Side-chain swaps in a minibinder against the Jerky protein homolog

The target was the HTH CENPB-type domain of the human Jerky protein homolog.

Target sequence: QRRTLHTPKLEHLDRVLYEWFLGKRSEGVPVSGPMLIEKAKDFYEQMQLTEPCVFSGGWLWRFKARHGIKKLD

Starting binder: SSPEDVEGFKEYFDEAYAEAGGSKVEALQDVVNVFLRVPDKSPTARLAIQLLNELIALVKANPGKYSAEQVRDAAARLVFRALDMTEEEAAALQ

This is the structural model for those sequences.
């Protein structure tokens, strides 16, 4: 895909973030868009990734669409 | 859908449009591909794909008629109209 979201490291970030999201939802913790973006940045830093990635509102929209997330809190 | 979701979509479209070298059709196709790569697509996602493909056909048939902003705003309306339906309502339109 044009945005190179198929790299193994960025795919791993995507999976880990989604699992974190599901975990928070199962605990009844409301998750907002800003919370997701902040957590994505945290995981990016923790995983010591070097690939360019902007955690913009557009990135968030694609993340939600990719995982079928219709609502955030 | 929230105003945040609408603005996020528009931002995604604008990014895709710029990456495509200013091609409205390629940006719309990028959006369709986002939905196509989702496994086990819901009826509302399938409807969004259908409506976006109709918009692509319209834009292709009318070169130069619609600005990128007009196409982006139309795409947003179609996507969120579909995603705001219940799955039962969307399935009934399929």
């Amino acid at each position: 895909q044009r945005r190179t979201l198929h790299t193994p490291k960025l795919e791993h970030l995507d999976r880990v973030l989604y699992e974190w999201f599901l975990g928070k939802r199962s605990e009844g913790v409301p998750v907002s868009g800003p919370m997701l973006i902040e957590k994505a940045k945290d995981f990016y830093e923790q995983m010591q990734l070097t690939e360019p990635c902007v955690f913009s509102g557009g990135w968030l929209w694609r993340f939600k669409a990719r995982h079928g997330i219709k609502k955030l809190d | 859908s929230s105003p945040e979701d609408v603005e996020g979509f528009k931002e995604y479209f604008d990014e895709a449009y710029a990456e495509a070298g200013g091609s409205k059709v390629e940006a719309l196709q990028d959006v369709v591909n986002v939905f196509l790569r989702v496994p086990d697509k819901s009826p509302t996602a399938r409807l969004a794909i259908q409506l976006l493909n109709e918009l692509i056909a319209l834009v292709k048939a009318n070169p130069g008629k619609y600005s990128a902003e007009q196409v982006r705003d139309a795409a947003a309306r179609l996507v969120f109209r579909a995603l705001d339906m219940t799955e039962e309502e969307a399935a009934a339109l399929q």

All structures and outcomes described here were predicted by computer, and none was tested in the laboratory.

The first variant, V34Q, was a far poorer predicted binder than the starting design, which remained the baseline. In the binder's second helix, Val34 had rested against target Trp61 and Arg62, whereas the glutamine variant could not be placed reliably on the target. A polar amide probably suited this spot beside an aromatic ring badly.

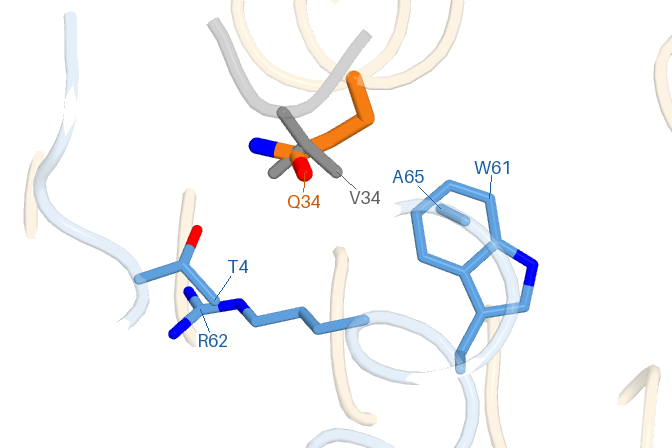
V34Q, with the old side chain in gray, the new one in orange, and target Thr4, Trp61, Arg62 and Ala65 in blue. In every panel, a dashed line is a polar contact in that particular model; the text follows the consensus of the predictions, so the two can differ.

E11L, in the first helix, scored below the baseline and was dropped. Binder Glu11 had lain against target Gly57 and Gly58, but leucine reached only Gly57. Binder Glu15 also lost its hydrogen bond to target Ser56. These losses may have outweighed a new contact between binder Asp30 and target Arg3.

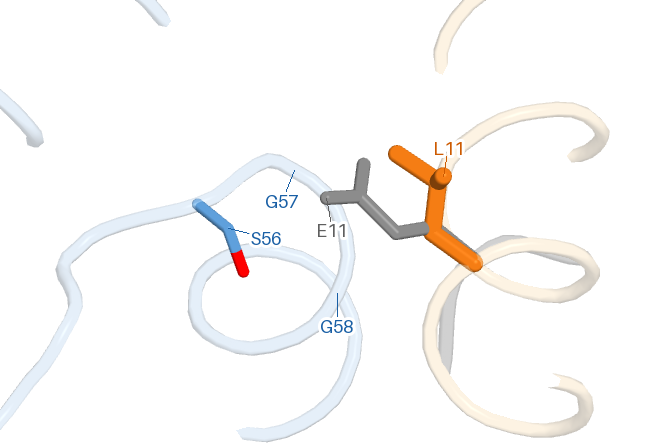
E11L beside target Ser56, Gly57 and Gly58.

With R37Y, in the second helix, predicted binding was essentially unchanged. Neither side chain held a steady contact with the target. Contacts appeared elsewhere, including binder Ala20 and Glu26 against target Arg3, but brought no evident benefit, and the swap was not kept.

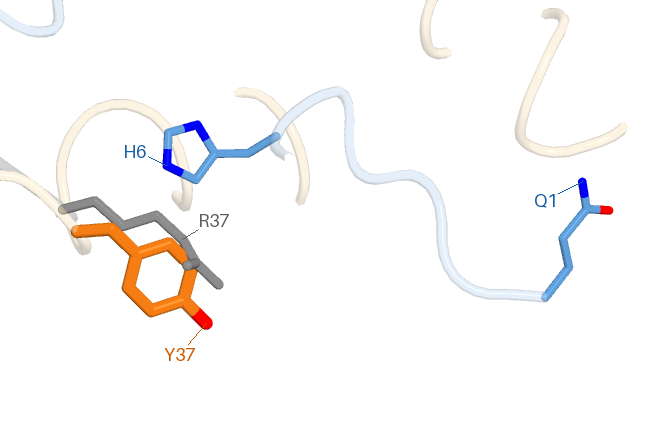
R37Y with target Gln1 and His6.

Y12F scored slightly above the baseline and was carried forward. At this first-helix position, both rings sat against target Arg3, Gly58, Trp61 and Arg62. Removing the hydroxyl may have made the ring easier to bury, although its unchanged partners offered no direct explanation. Binder Arg37 now lay near target Arg66, another positive charge.

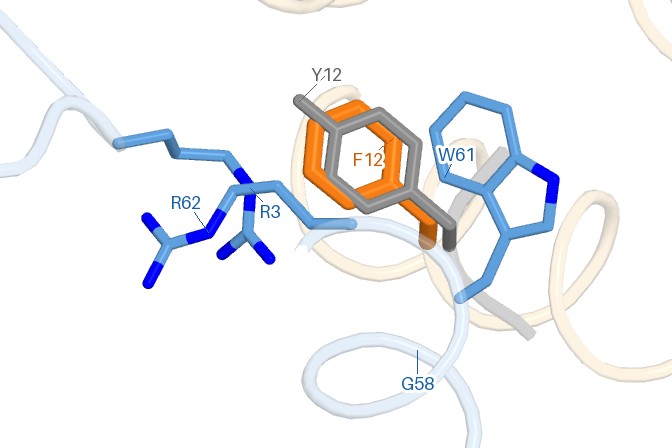
Y12F among target Arg3, Gly58, Trp61 and Arg62.

The next variant, V34F, scored about level with the new baseline and was set aside. The ring kept valine's contacts with target Trp61 and Arg62 and extended to Ala65 and Arg66. Binder Glu15 gained a salt bridge to target Arg62, while binder Glu19 lost one to target Arg3, so gains and losses may have cancelled.

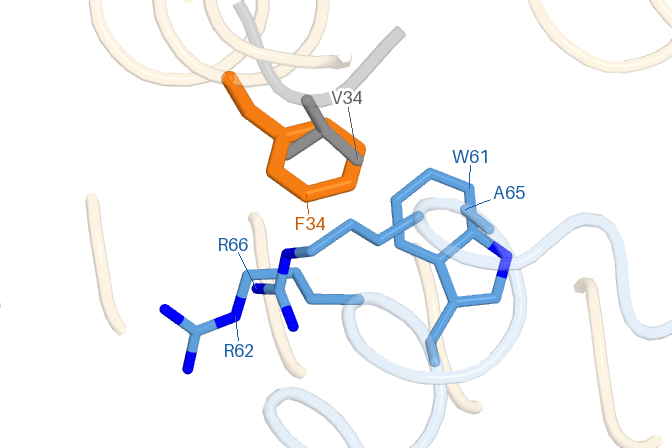
V34F with target Trp61, Arg62, Ala65 and Arg66.

L36A gave a slightly better predicted binder and joined Y12F in the baseline. Neither leucine nor alanine at this second-helix position made lasting contact with the target. Binder Arg37 was no longer close to target Arg66, so the benefit may have come indirectly, through reduced repulsion.

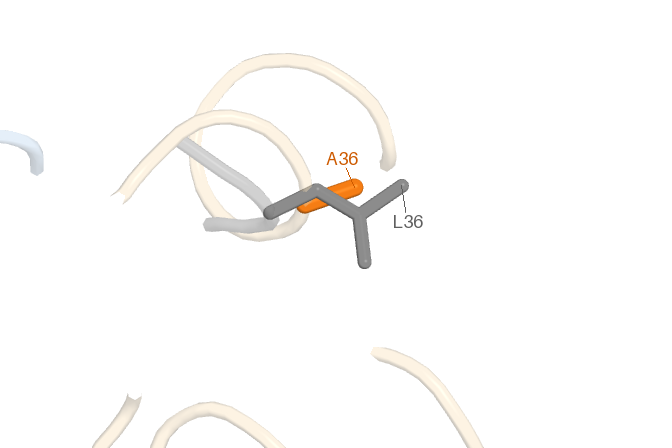
L36A, with no target residue near enough to be shown.

A variant combining G8Q, V31I and R37D was expected to be a stronger binder, and all three swaps were kept. In the binder's first helix, Gly8 had only grazed the target. Gln8 lay against target Gly57, Leu60 and Trp61 and hydrogen-bonded to Lys64, apparently filling space that glycine left empty. Binder Ile31, like the valine before it, merely brushed target Trp61, and position 37 traded a faint contact with target Gln1 for one with Thr4. Aspartate might have suited this positively charged surface, but this variant alone could not apportion the credit.

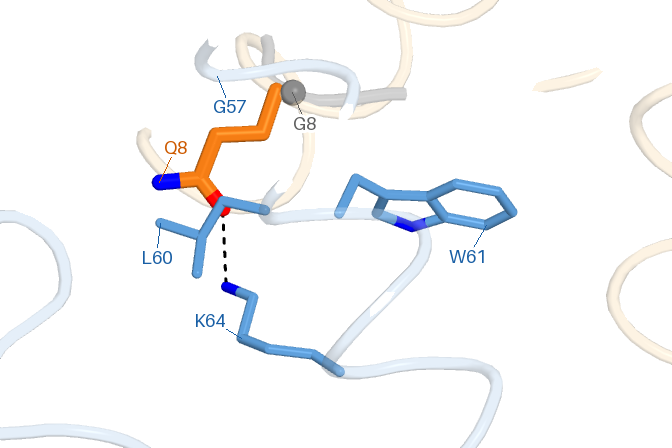
G8Q beside target Gly57, Leu60, Trp61 and Lys64.

V34F was tried again on this baseline and scored below it, so valine stayed. The ring again added target Ala65 and Arg66 to valine's partners. This time, however, binder Glu11 and Phe12 stopped packing against target Gly58, and binder Phe35 left target Ala65. Despite new hydrogen bonds involving the backbone, the bulkier residue seemed to disturb its neighbours' fit.

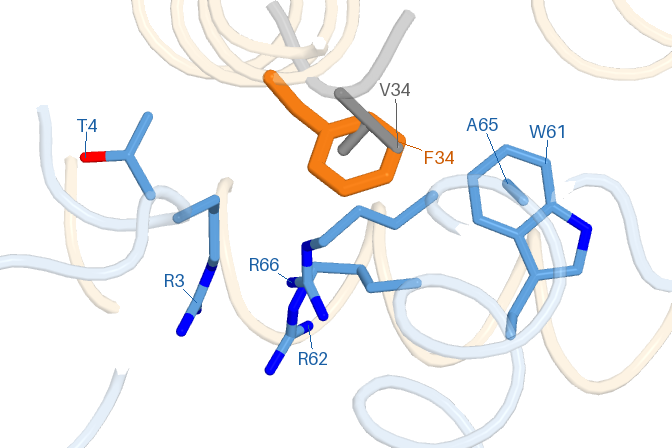
V34F with target Arg3, Thr4, Trp61, Arg62, Ala65 and Arg66.

The reversal Q8G made a poorer predicted binder and was discarded. Glycine gave up the hydrogen bond to target Lys64 and the contact with Leu60, and only skimmed Gly57, Gly58 and Trp61. Because binder Ile31 and Asp37 were still present, this comparison showed that Gln8 made a contribution of its own.

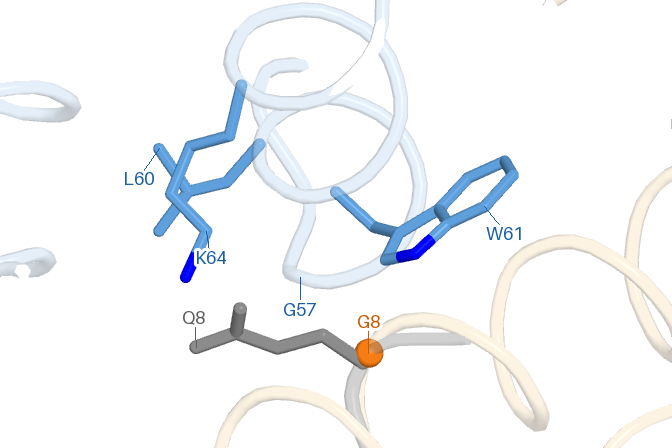
Q8G beside target Gly57, Leu60, Trp61 and Lys64.

Together, V34F, N53D and Q70E scored below the baseline, and none was retained. Binder positions 53 and 70, in the third and fourth helices, had no stable target contact before or after. Binder Phe34 again reached target Ala65 and Arg66, while binder Phe12 lost target Gly58 and binder Gln8 lost target Leu60. The pattern resembled V34F alone on this baseline, though effects from the other swaps could not be excluded.

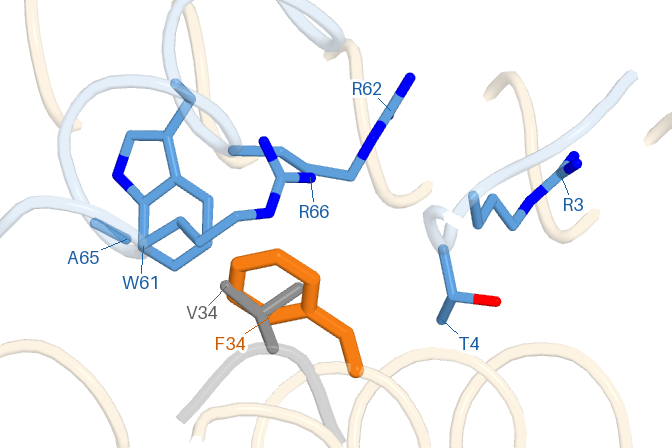
V34F among target Arg3, Thr4, Trp61, Arg62, Ala65 and Arg66.

D30A, in the second helix, left predicted binding about the same and was not adopted. Binder Asp30 had leaned on target Arg3, whereas alanine made only a glancing contact with Arg2. Binder Phe12 and Glu19 picked up contacts with target Arg2, perhaps compensating as the target's terminal loop adjusted.

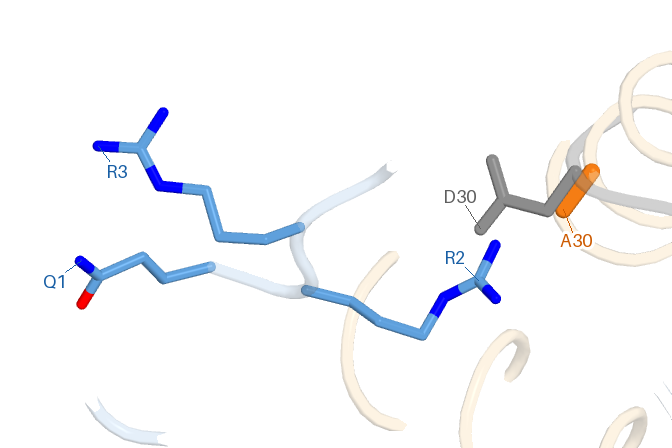
D30A near target Gln1, Arg2 and Arg3.

The V38L variant was expected to be a weaker binder, so the baseline stood. From the loop after the binder's second helix, both valine and leucine touched target Arg66. With the longer side chain, binder Phe35 lost target Ala65 and binder Glu87 lost its salt bridge to target Lys70, suggesting a shift in how the proteins met.

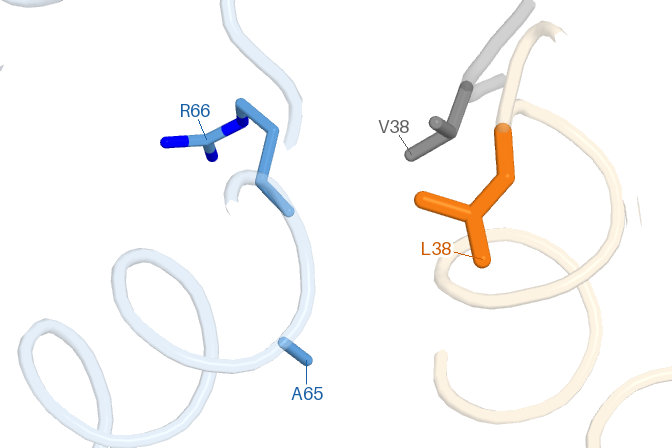
V38L beside target Ala65 and Arg66.

Combining D30G, V34F and F80N produced a comparable predicted binder, which was not taken forward. Binder Gly30 exchanged aspartate's contact with target Arg3 for a light touch on Arg2, and position 80, in the fourth helix, remained at the fringe of target Trp61. Binder Phe34 added target Ala65, while binder Val38 lost target Arg66. The contacts did not establish why phenylalanine was tolerated here.

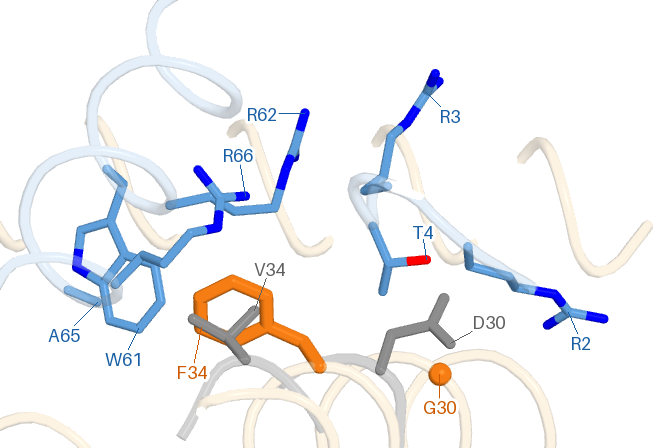
V34F and D30G with target Arg2, Arg3, Thr4, Trp61, Arg62, Ala65 and Arg66.

A variant carrying S2G, V34F and V38L scored roughly even with the baseline and did not replace it. Binder position 2, in a loop, had no steady target contact either way. Binder Phe34 spread across target Thr4, Trp61, Arg62, Ala65 and Arg66, and binder Leu38 kept the contact with that last arginine. V34F and V38L had each scored below this baseline alone, so their effects did not simply add. The contacts lost with V38L alone were missing here too, which made those losses an incomplete explanation for its result.

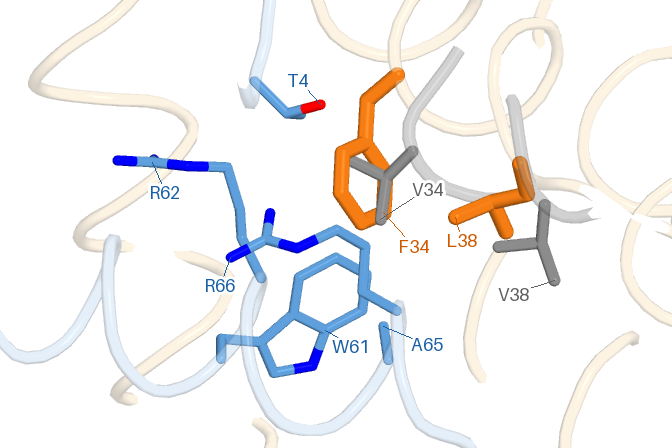
V34F and V38L with target Thr4, Trp61, Arg62, Ala65 and Arg66.

The best design overall carried G8Q, Y12F, V31I, L36A and R37D, and was a far better predicted binder than the start, with a confidently modelled interface.

Final binder: SSPEDVEQFKEFFDEAYAEAGGSKVEALQDIVNVFADVPDKSPTARLAIQLLNELIALVKANPGKYSAEQVRDAAARLVFRALDMTEEEAAALQ

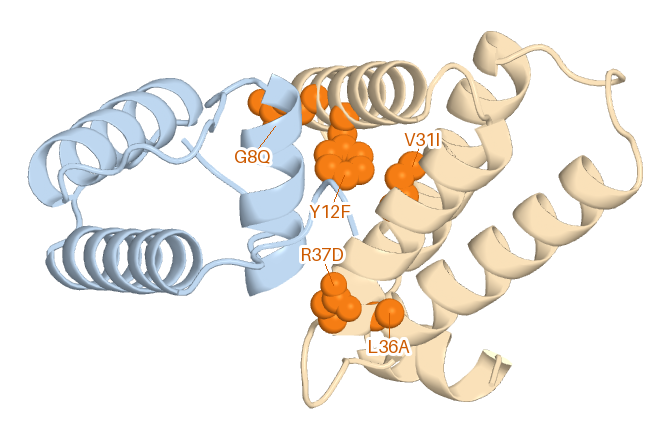
The final complex, with the target in pale blue, the binder in pale orange and the side chains that differ from the start as orange spheres.

The predictions favored a binder that surrounded target Trp61 with Gln8, Phe9, Phe12, Val34 and Phe35. Position 8 did better with glutamine, which could both pack and hydrogen-bond, than with glycine, and position 12 slightly preferred a ring without a hydroxyl. Small, hydrophobic valine suited position 34. Around this core, acidic binder residues met the target's positive charges: Asp5 paired with Lys64, Glu15 and Glu19 with Arg3, and Glu87 with Lys70. These four, like binder Phe9 and Phe35, were never swapped, so their importance was inferred from contacts alone.

The predictions argued most strongly against glutamine at binder position 34, and also against leucine in place of Glu11 or, as a lone swap, Val38. Extra bulk was no sure gain: phenylalanine at position 34 touched more of the target every time, yet no variant carrying it improved on its baseline.